Nanobody mutations against a GS catalytic domain-containing protein

Target sequence: MMESVVASILELTNQSLYMLTAVNDFDRFVPHFMAPVNISWGGNNRTTLLRIPNSPKANKRIEFRLPSSNAAPELVIIFLLTATLEGLKIKKAYKKIYGSAYDKQYGLTPLLANLIEAKKCFRFIEIIANYTS

Starting nanobody, numbered sequentially along the chain: QVKLQQSGGGLVQPGGSLRLSCAASESISSPNPMGWYRQAPGNQRELVATIISRVLLLYADSVKGRFTISRDNAKNTVYLQMNNLEPGDTAVYYCNLMILDPTGRLLNYWGQGTQVTVSS

Every structure here, and every gain, loss or lack of change in binding, comes from computation and was not measured.

1. L56N+R105N was predicted to weaken binding greatly relative to the starting design, which remained the reference. The variant had no reliable bound pose. The binder's L56, in CDR2, had rested against the target's I9, I62 and L80, while R105 in CDR3 only grazed the target's S133. Putting a polar amide into that hydrophobic patch seemed the likelier problem, though the mutations were not separated.

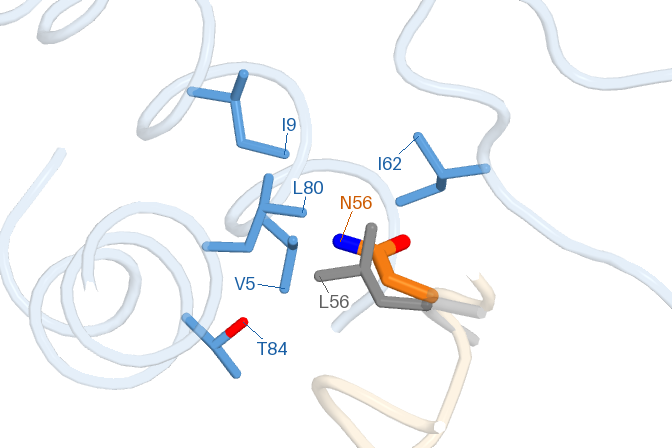
L56N laid onto the earlier design's pose near target V5, I9, I62, L80 and T84, with the old side chain gray, the new one orange and target residues blue. Dashes in these pictures mark polar contacts in a single prediction; only those that persist from model to model count as bonds in the text.

2. P33A, in CDR1, was predicted to strengthen binding and became the reference. Proline had pressed against the target's helical I77 and L81, which alanine only brushed. The gains came in CDR2: the binder's S53 met target T84, L56 reached V5, and L57 formed a backbone hydrogen bond with I62, although V55 lost M2. The smaller, less rigid residue may have let CDR2 settle more closely.

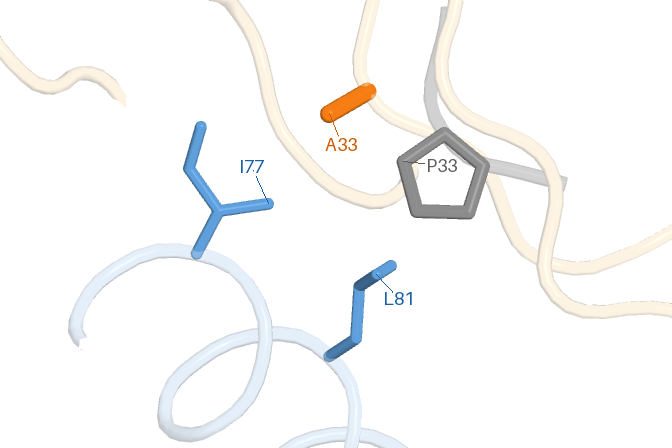
P33A beside target I77 and L81.

3. With L56I+G104F, predicted binding weakened sharply, so the reference stood. I56 kept leucine's contacts with target V5, I9, I62 and L80. In CDR3, where glycine had scarcely reached the target's T132, F104 lay against T82, I128 and Y131. The binder's S53 gained a hydrogen bond to T84 and V55 regained M2, while Y37 lost P73 and L57 lost E63. These mixed changes did not explain so large a drop.

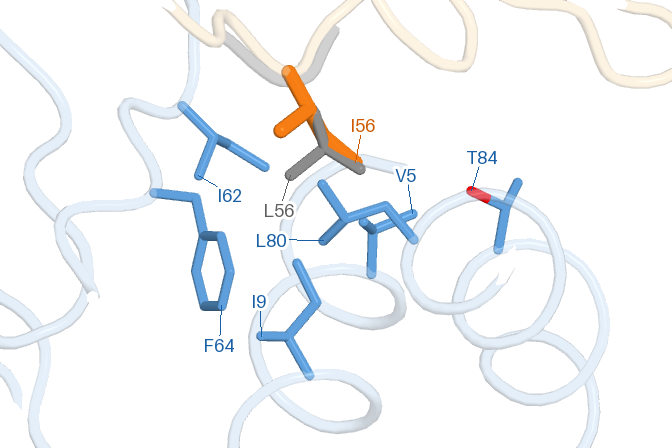
L56I among target V5, I9, I62, F64, L80 and T84.

4. N32D+A33G+L56I left predicted binding about the same and was not carried forward. The binder's residue 32 skimmed target L81 as either asparagine or aspartate, and G33 lost alanine's faint contact with I77. I56 again matched leucine's contacts, and S53 hydrogen-bonded to T84. Isoleucine thus looked tolerable at 56, which cast suspicion on G104F, or its pairing with L56I, in trial 3.

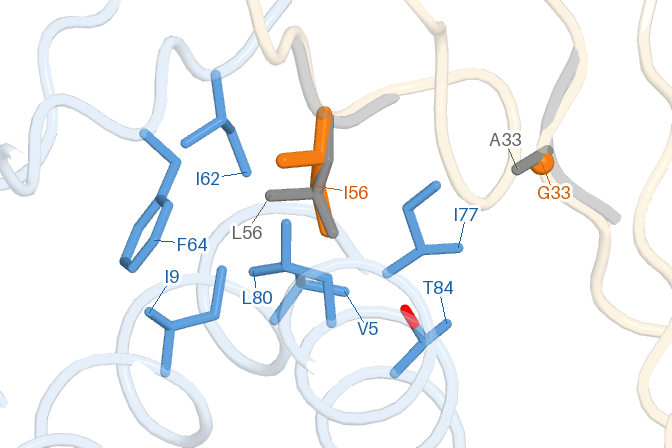
L56I and A33G with target V5, I9, I62, F64, I77, L80 and T84.

5. A33I+V55I was predicted to weaken binding severely, and the reference was unchanged. No dependable pose emerged. The binder's A33 had sat just within reach of target I77 and L81, while V55 had touched I62 and shared a backbone hydrogen bond with it. Since trimming position 33 had helped, a bulky, branched residue there plausibly crowded the target helix.

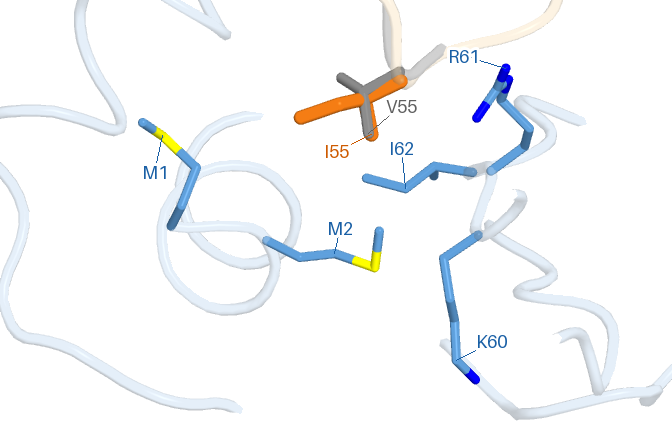
V55I near target M1, M2, K60, R61 and I62.

6. For V55I+M98L, the prediction was essentially no change in binding, and neither mutation was kept. I55 preserved valine's interactions with target I62 and added M2. In CDR3, M98 had contacted the target's E74 and I77, whereas leucine merely grazed I77. Tolerance of I55 here pointed to A33I as the main trouble in trial 5.

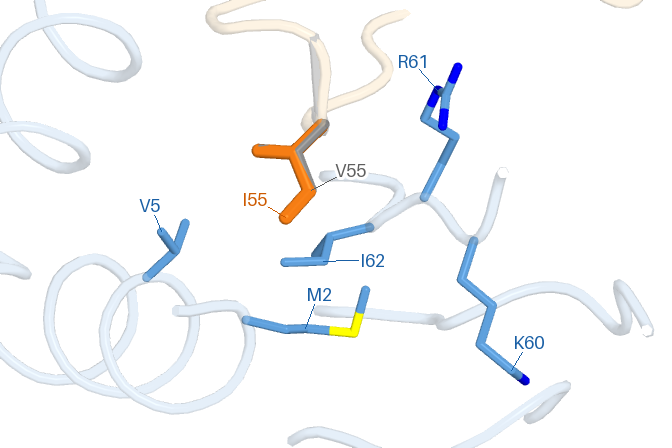
V55I alongside target M2, V5, K60, R61 and I62.

7. R54D+L56I+G104F was predicted to strengthen binding, and all three mutations entered the reference. The binder's R54 had hovered near the target's R61, like charge beside like charge. D54 instead made a salt bridge and a backbone hydrogen bond with it. I56 held V5, I9 and L80 but lost I62, and F104 covered T82, L85, I128, Y131 and T132, a surface glycine had hardly reached. The binder's A33 also closed on I77 and N108 hydrogen-bonded to E74, while L57 lost E63. Only R54D distinguished this variant from trial 3, so it made the difference in this background, probably by turning repulsion into attraction.

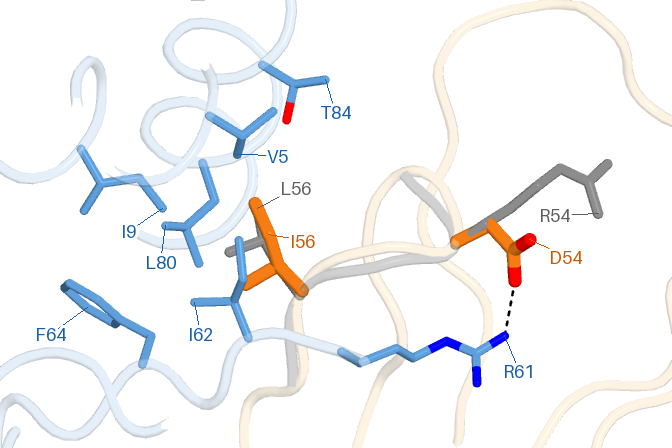
L56I and R54D with target V5, I9, R61, I62, F64, L80 and T84.

8. N32V+V55P+L106P brought a large predicted weakening of binding and was dropped. V32 was as peripheral as asparagine. P55 kept the backbone bond to target I62 and touched M2, R61 and I62, while P106 in CDR3 retained I78 but lost E74. The binder's D54 also lost its hydrogen bond to R61, A33 lost I77 and F104 lost T132, though I56 regained I62. The prolines may have distorted their loops, but no single mutation could be blamed.

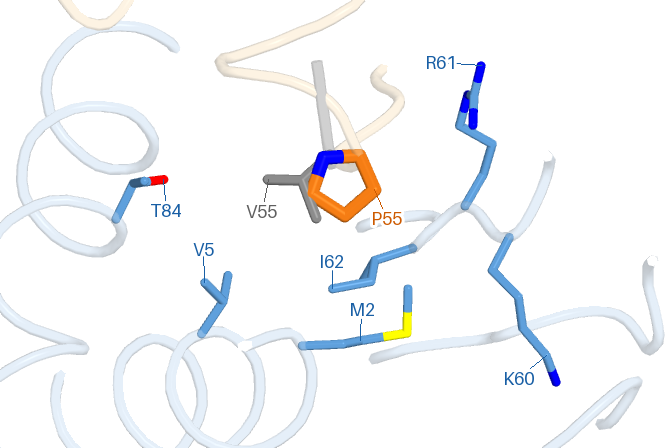
V55P near target M2, V5, K60, R61, I62 and T84.

9. D54Y+V55R was predicted to weaken binding drastically, leaving the reference in place. The variant could not be placed on the target with confidence. Tyrosine removed the acid that had paired with the target's R61, and arginine put a positive charge near it, where V55 had bonded to the I62 backbone. Both changes plausibly worked against this basic part of the target.

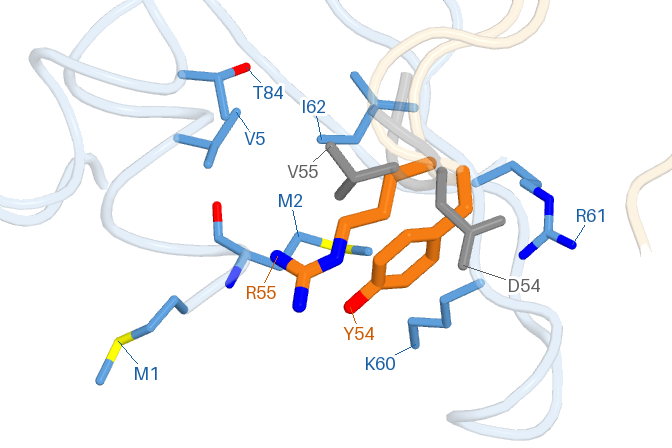
V55R and D54Y with target M1, M2, V5, K60, R61, I62 and T84.

10. L57Y alone was predicted to weaken binding greatly and was not kept. The binder's L57 had leaned on target R61 and made backbone hydrogen bonds with the strand residues I62 and F64. Tyrosine kept only the R61 contact. The binder's D54 and N108 lost their hydrogen bonds to R61 and E74, and A33 lost I77. Tyrosine offers the same backbone groups as leucine, so its ring probably pushed CDR2 out of alignment with the strand.

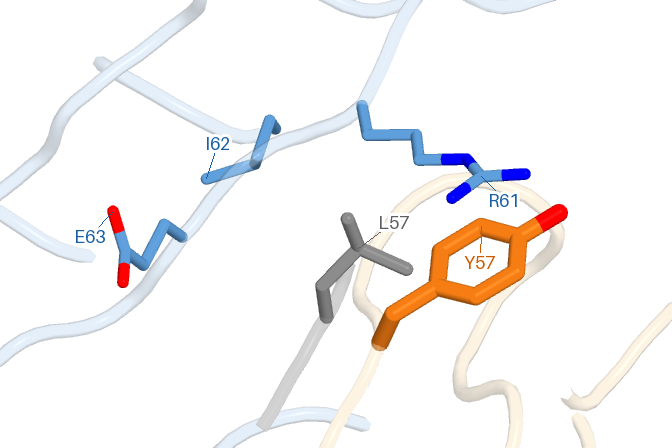
L57Y beside target R61, I62 and E63.

11. I52V+M98A strengthened binding in the prediction and became the reference. In CDR2, V52 kept target L80 and L81 but gave up I77. A98 made no lasting contact where methionine had met E74 and I77. The binder's A33 also left I77, and L106 picked it up. Less bulk against this helix may have allowed a better fit, as with P33A, although neither mutation was tested alone.

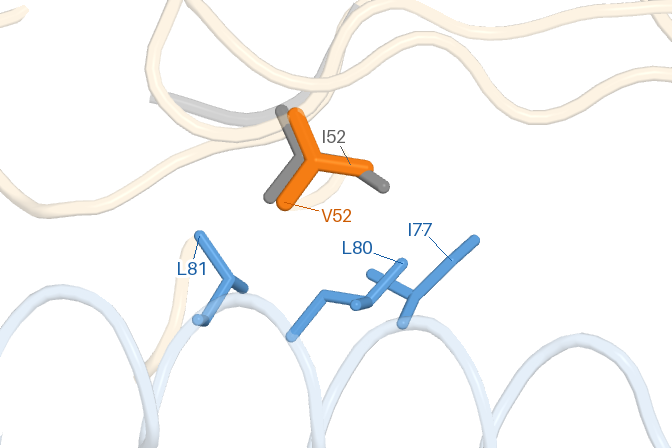
I52V next to target I77, L80 and L81.

12. L58Y+L106I was predicted to weaken binding, so the reference held. At the end of CDR2, Y58 kept leucine's contact with target V76, added F64 and hydrogen-bonded to S68, and the binder's framework D61 reached P67. However, I106 kept only I78 of leucine's E74, I77 and I78, and the binder's T50 also lost I77. Poorer packing along the helix may have outweighed the new contacts, with either mutation a possible cause.

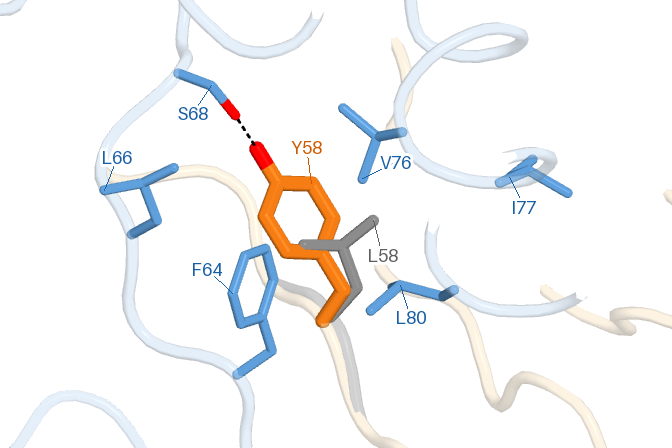
L58Y among target F64, L66, S68, V76, I77 and L80.

13. L58N had no appreciable effect on predicted binding and was not adopted. Asparagine only brushed target F64 and V76, where leucine had sat firmly on V76, and the binder's T50 again lost I77. Leucine's packing at 58 therefore seemed dispensable, and the lost T50 contact was unlikely to explain trial 12 by itself.

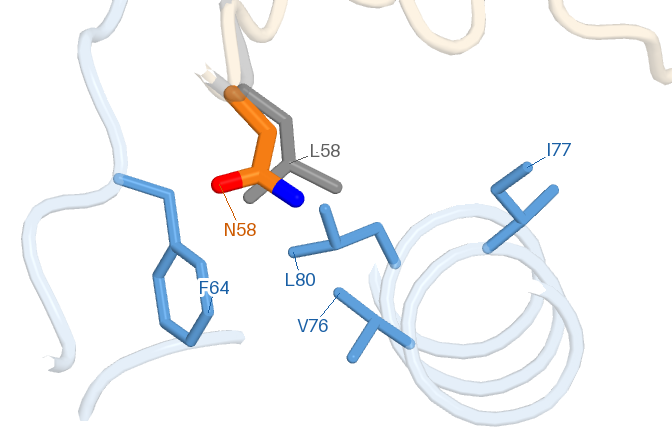
L58N near target F64, V76, I77 and L80.

14. Binding was predicted to weaken with I56G+L58V, and the reference stayed. Glycine abandoned the target's V5, I9 and L80, retaining just a trace of contact with I62. V58 lightly touched F64, P67, V76 and L80. The binder's S53 lost both its packing and its hydrogen bond with T84, while A33 gained I77 and I51 gained R61. Given the tolerance for L58N, emptying the hydrophobic patch at 56 was the likelier cause.

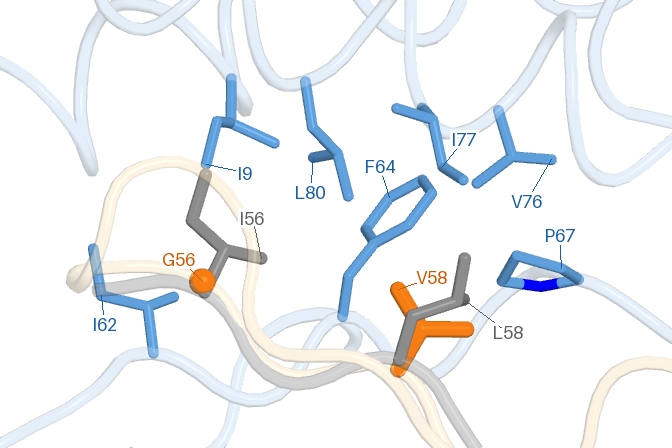
I56G and L58V with target I9, I62, F64, P67, V76, I77 and L80.

15. S53Y+L106M was predicted to leave binding roughly unchanged and did not replace the reference. Y53 traded serine's hydrogen bond to target T84 for packing across L81, T84, L85 and L88. M106 kept I78 and exchanged E74 and I77 for L81. The binder's P31 gained L85, I51 gained R61, and I56 swapped V5 for I62. Gains and losses may simply have balanced.

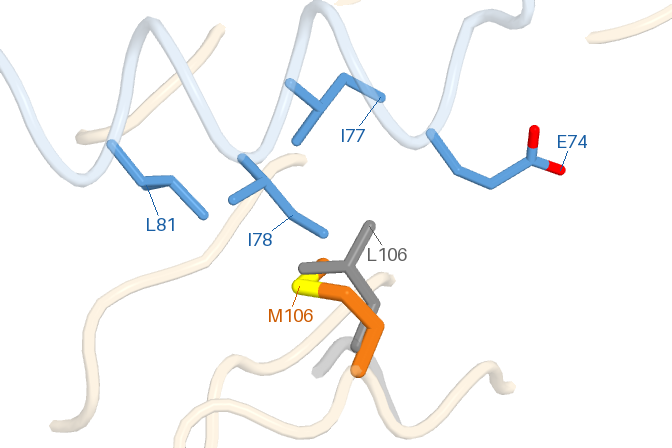
L106M beside target E74, I77, I78 and L81.

The best design came from trial 11 and carried P33A+I52V+R54D+L56I+M98A+G104F. It had a confidently modelled interface and was predicted to bind far more strongly than the start.

Final sequence: QVKLQQSGGGLVQPGGSLRLSCAASESISSPNAMGWYRQAPGNQRELVATIVSDVILLYADSVKGRFTISRDNAKNTVYLQMNNLEPGDTAVYYCNLAILDPTFRLLNYWGQGTQVTVSS

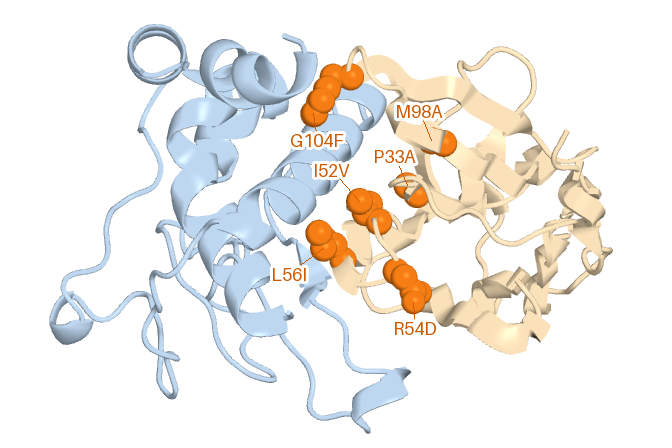
The whole final complex, with the target pale blue, the binder pale orange and side chains that differ from the start as orange spheres.

The predictions favored a binder whose CDR2 lay along the target's strand, with V55 and L57 making backbone hydrogen bonds to I62 and F64. They favored leucine over tyrosine at 57, an aliphatic leucine or isoleucine at 56 to cover target V5, I9 and L80, and aspartate at 54 beside the target's R61, although the final model showed only its backbone hydrogen bond there.

Along the target helix from P73 to L85, the favored binder residues were small at 33 and 98, with valine at 52, leucine at 106 and S53 bonding to T84. F104 spanned that helix and the target's I128, Y131 and T132, but was favorable only in company with D54. The binder's framework added Y37 and L47 on target P73 and a salt bridge from D61 to target R28. Positions 53 and 58 allowed some variation.

Besides tyrosine at 57, the changes to avoid, judging from combined mutations, were bulk at 33, asparagine or glycine at 56, positive charge near the target's R61, and prolines at 55 and 106. Extra contacts did not reliably improve predicted binding, especially when the strand pairing or helix packing suffered.